The target is a bacterial SAM-dependent methyltransferase.

Target sequence: MSNRVEPLNFSDEARWTALAASYERWAEPLTAGFARAALSLAGGIGHGERVLDVAAGTGALALAAAEAGARVLATDISRGMAARLGERLQPFAGSEARVMDGQALEVEDATFDVSCSVFGVMMFPDWRRGMAELVRATRPGGRVIVATWSSPEGAGPAPLFLQAYRRTFPEAPIQPPPQGMTVLCSPEGLKAEMLGAGCGEVAVHAVDGAWGGASVDQVMADLDEILRFMHLYVALDGDGRARLRGPMRAAIASFAEPGGAVRVPVTANIAIGRKPR

Starting minibinder sequence: MTLKEWLEFAEEINEMFEELFEEPTEENGRKLKNGVEELLKHKEFMSEFLYDSMKEAYQIMKESLDENGKVEVMDVKEGHMALYMEAHGMFF

All structures and binding effects described here are computed, not measured.

The first variant combines Glu63Ile and Ala87Gln in the binder and is predicted to weaken binding. Glu63 rests against target Val5, whereas Ile63 finds no lasting partner. The backbone hydrogen bond at position 87 moves from target Gln175 to target His231, which loses its contacts with binder Trp6 and Phe45. A new salt bridge between binder Glu48 and target Arg228 apparently does not compensate. Neither substitution can be singled out, and the starting design remains the parent sequence.

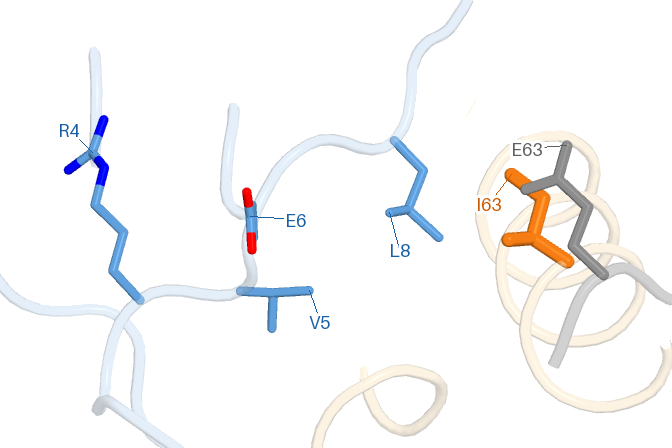
Glu63Ile near target Val5 and Leu8, with the old side chain in gray, the new one in orange and target residues in blue. Here and below, any dashes link polar atoms that lie close in one sampled model; some don't hold up in repeat predictions, and the text doesn't count them.

Glu56Lys with Glu86Asp is computed to be unfavorable for binding. Glu56 forms salt bridges with target Arg15 and Arg79; lysine gives these up and places a positive charge beside Arg79, a likely source of the penalty. The shorter Asp86 trades packing against target His231 for a backbone hydrogen bond, while binder Phe45 loses its own bond to that residue. Both substitutions are discarded.

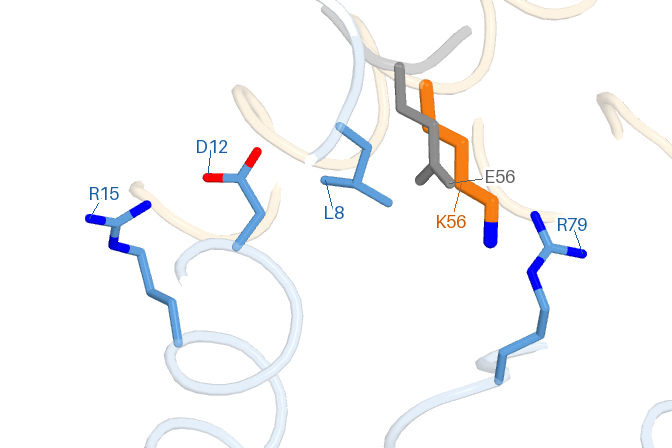
Glu56Lys with target Asp12, Arg15 and Arg79.

After Met81Glu and Phe92Tyr, the modelled interface is plausibly far less stable, and the variant is dropped. No reliable bound structure emerges, so only the original contacts offer clues. Met81 lies on target Ile77, Phe124 and Pro125, a nonpolar patch where burying a carboxylate should be costly. Phe92 meets target Ala27, Trp149 and Pro157, where an added hydroxyl may also fit poorly.

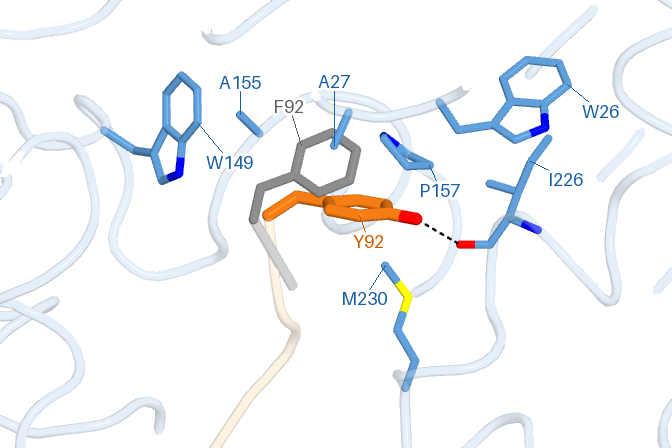
Phe92Tyr among target Ala27, Trp149 and Pro157.

Trp6Tyr with Glu67Asp greatly weakens predicted binding, so the parent sequence is retained. Trp6, in the binder's first helix, leans on target His231, and Glu67, in the third, only grazes target Asn3. The variant cannot be placed on the target with confidence, and these modest contacts do not explain so large a loss.

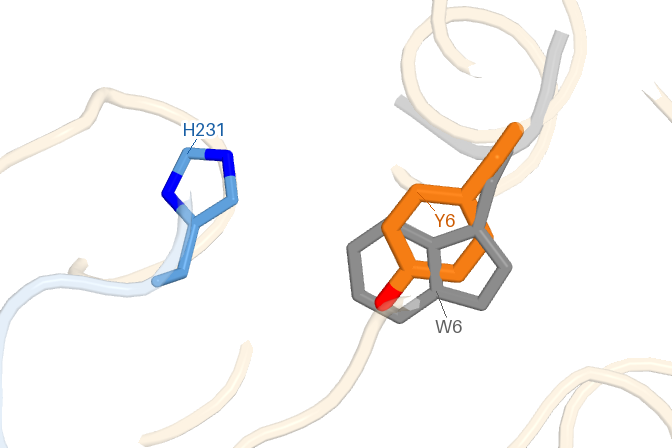
Trp6Tyr beside target His231.

Leu3Gln with Lys55Asp is expected to be roughly neutral for binding. Leu3 sits against target His231, while the polar Gln3 merely brushes that residue and target Tyr165, Leu232 and Ala235. Binder position 55 has no persistent contact with either charge, which may be why the reversal is tolerated. Neither substitution is adopted.

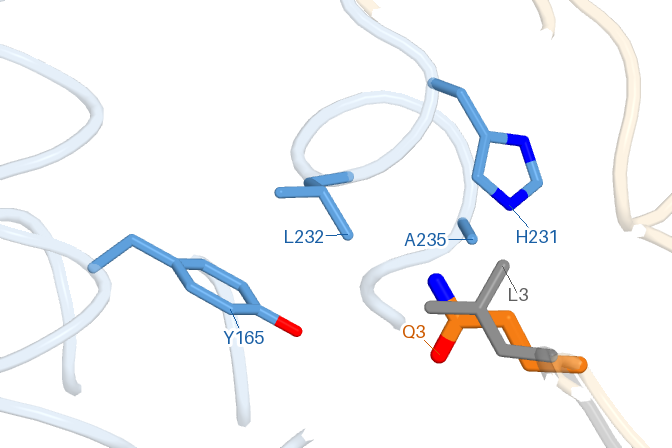
Leu3Gln with target Tyr165, His231, Leu232 and Ala235.

The predicted interface after Leu3Met and Leu7Ile is plausibly as stable as before. Both first-helix positions stay hydrophobic. Met3 preserves the contact with target His231, and Ile7 keeps target Gln175 but no longer packs against His231. This face appears to accept small changes of shape, and the parent sequence is unchanged.

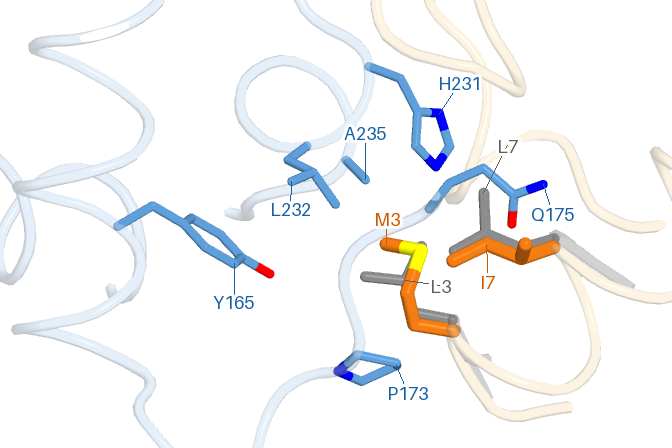
Leu3Met and Leu7Ile near target Gln175 and His231.

Asp52Glu with Gly89Ala has essentially no effect on computed binding. Glu52 lies against target Arg15, as the shorter aspartate does. In the binder's C-terminal loop, alanine loses only the glancing contact that Gly89 makes with target Met230. The variant is not carried forward.

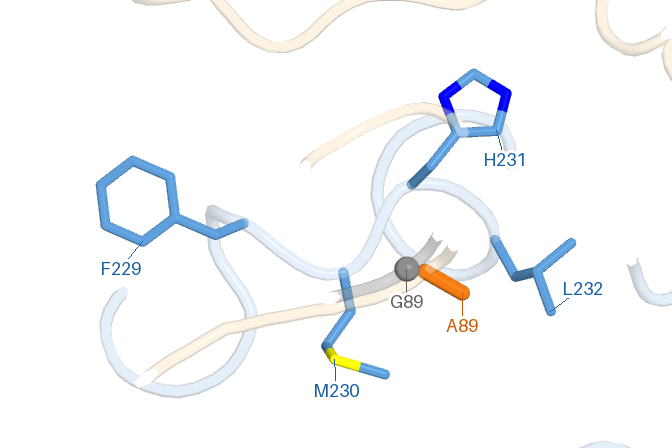
Gly89Ala near target Phe229, Met230 and His231.

Glu18Leu with Ser47Asp is predicted to be strongly unfavorable for binding and is rejected. Glu18 hardly reaches target Pro125, while the loop residue Ser47 sits against target Val234. A charge beside that valine could be costly, as could an effect of Leu18 on the binder's fold, but without a dependable model of the complex the cause stays open.

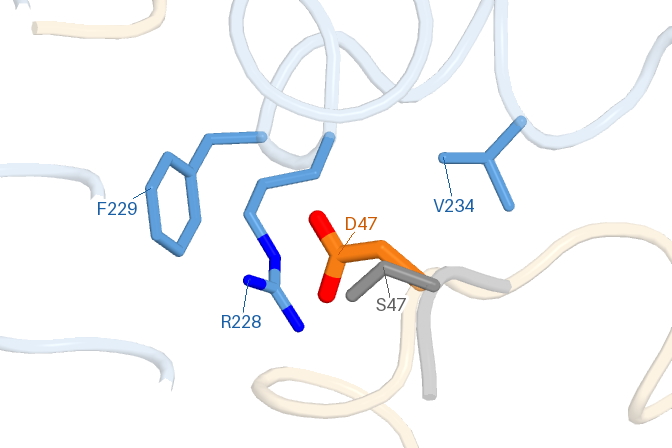
Ser47Asp with target Arg228, Phe229 and Val234.

With Ala87Leu and Phe92Glu, the modelled interface is plausibly about as stable as that of the parent sequence, which is kept. Leu87 loses the backbone hydrogen bond to target Gln175. Glu92 still touches target Trp149 but gives up the backbone bond to it and the packing against target Ala27 and Pro157. Elsewhere, binder His88 gains target Pro176, and binder Lys4 leaves target Pro173. Tolerance of so drastic a change at position 92 suggests, without proving, that Met81Glu is the more damaging half of the earlier pair with Phe92Tyr.

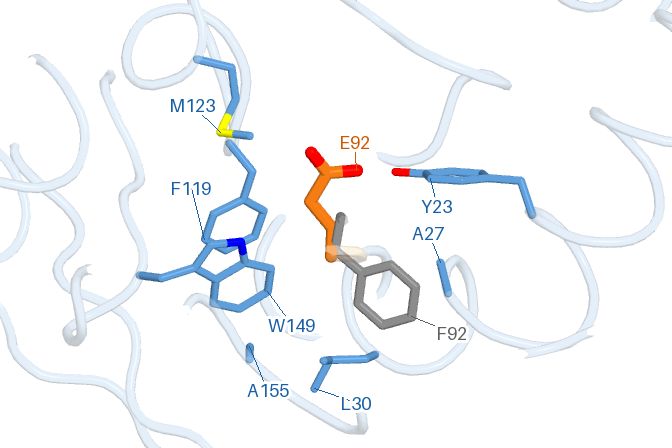
Phe92Glu among target Ala27, Leu30 and Trp149.

Phe45Gln with Glu78Tyr sharply weakens predicted binding, leaving the bound arrangement uncertain. In the parent sequence, Glu78 of the fourth helix contacts target Trp16, Ile77 and Ser78, and holds target Arg79 through a salt bridge and a hydrogen bond to its backbone. A bulky, neutral tyrosine cannot reproduce that charge pairing. Replacing Phe45, which has a backbone bond to target His231, may also contribute. Neither substitution is kept.

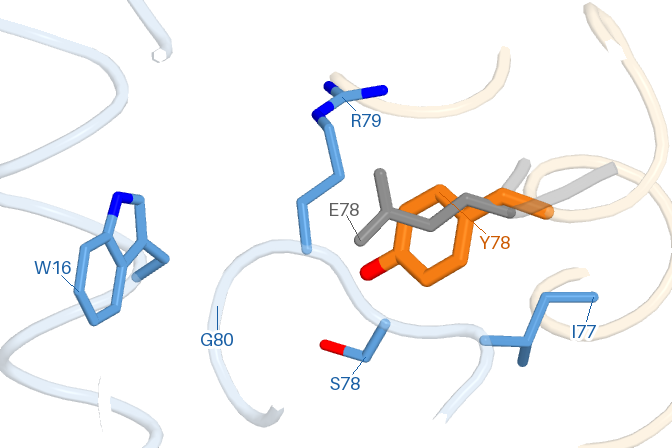
Glu78Tyr with target Trp16, Ile77, Ser78 and Arg79.

Glu11Gln with His88Lys is computed to be highly unfavorable for binding and is set aside. Glu11 only skims target Gln175, whereas His88 rests on target Pro178. A flexible, charged lysine may be a poor replacement for a ring against proline, although the variant yields no trustworthy complex in which to check this.

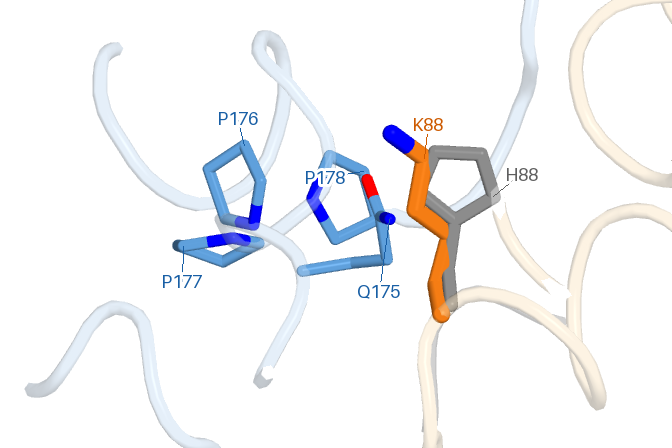
His88Lys beside target Gln175 through Pro178.

After Asp75Tyr and Glu86Tyr, the predicted interface is plausibly more stable. Both sites lie in the binder's fourth helix. Tyr86 packs against target His231 and adds a backbone hydrogen bond to it, combining what glutamate and aspartate offer separately. Tyr75 lightly touches target Arg4, where Asp75 has no steady partner. Binder Trp6 and Phe45 lose their contacts with target His231, so these seem dispensable. The two tyrosines, whose effects are not separated, enter the parent sequence.

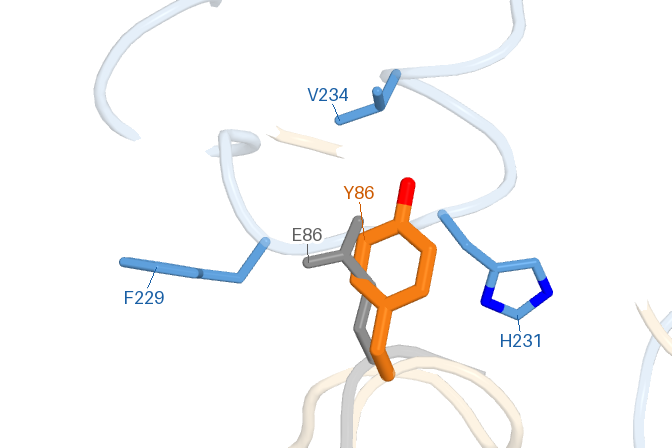
Glu86Tyr with target Phe229, His231 and Val234.

On this background, Ser47Asn with Met74Phe improves predicted binding. Asn47 exchanges serine's contact with target Val234 for a hydrogen bond to the backbone of target Arg228. Its neutral amide can donate such a bond, which the aspartate tried earlier cannot. Phe74 keeps methionine's contact with target Val99 and trades target Met100 for Arg4, a suitable partner for an aromatic ring. Binder Leu3 also gains target Leu232. Either substitution could supply the benefit, and both are carried forward.

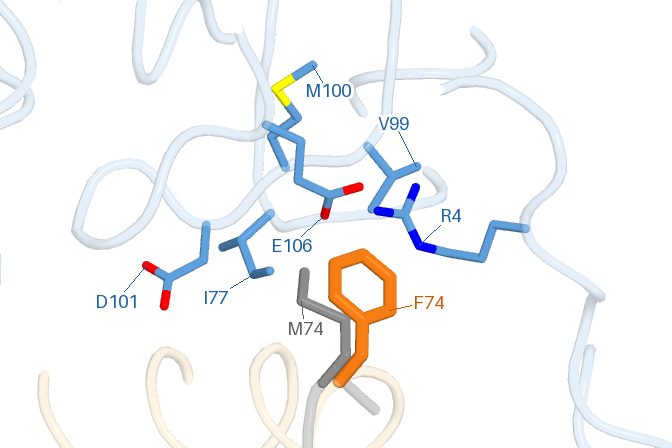
Met74Phe near target Arg4, Val99 and Met100.

Asp52Glu with Ala82Met is expected to be favorable for binding relative to the updated parent sequence. The longer Glu52 now adds a salt bridge to its contact with target Arg15, and Met82 reaches target Leu19, which alanine does not. Asp52Glu is about neutral in its earlier pairing with Gly89Ala, which points toward the new hydrophobic contact, but the background differs and the salt bridge may matter too. Both substitutions are kept.

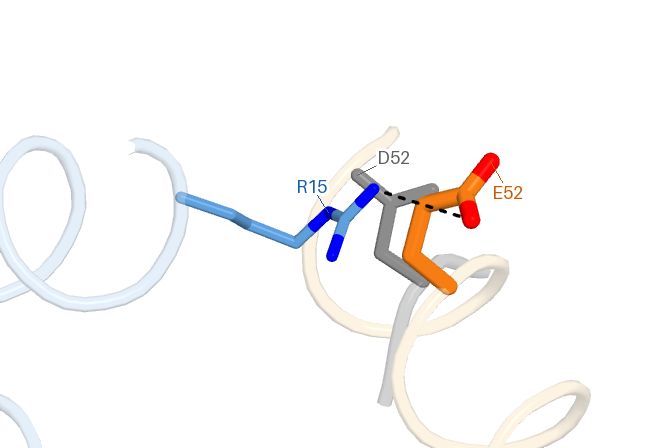
Asp52Glu beside target Arg15.

The best design carries Ser47Asn, Asp52Glu, Met74Phe, Asp75Tyr, Ala82Met and Glu86Tyr. It is predicted to bind far better than the starting design, with a confidently modelled interface.

Final sequence: MTLKEWLEFAEEINEMFEELFEEPTEENGRKLKNGVEELLKHKEFMNEFLYESMKEAYQIMKESLDENGKVEVFYVKEGHMMLYMYAHGMFF

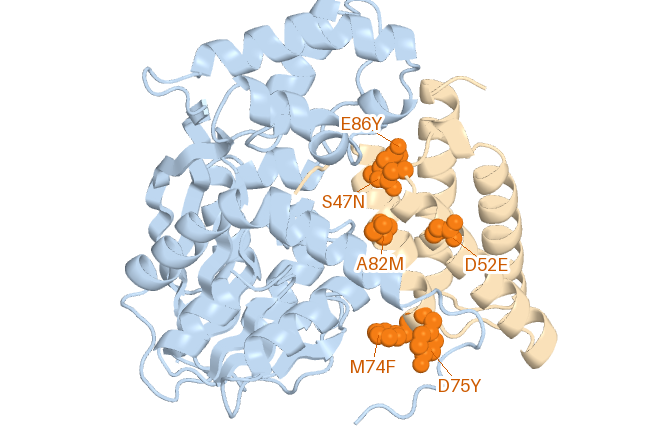
The final complex, with the target in pale blue, the binder in pale orange and side chains that differ from the start as orange spheres.

The predictions favor a binder whose fourth helix presents large nonpolar and aromatic side chains. Met81 covers target Ile77, Phe124 and Pro125, Met82 meets target Leu19, Tyr86 lies on target Phe229 and His231, and His88 rests on target Pro178. Phe74 and Tyr75 engage the target's N-terminal segment, with Tyr75 packing along Arg4 to Pro7 and against Phe10 in the final model. Binder Met90 and Phe91 extend the hydrophobic surface, although neither is varied.

Around this core, the models favor acidic side chains facing the target's arginines: binder Glu52 at Arg15, and binder Glu56 and Glu78 at Arg79. A neutral hydrogen-bond donor suits binder position 47, while positions 3, 7, 55, 89 and 92 tolerate at least some change. Because substitutions are tested in pairs, individual assignments remain inferences. With that limit, the predictions argue against a positive charge at binder position 56 or 88, a negative charge at 47 or 81, loss of the carboxylate at 78, and the outwardly conservative pairing of Trp6Tyr with Glu67Asp.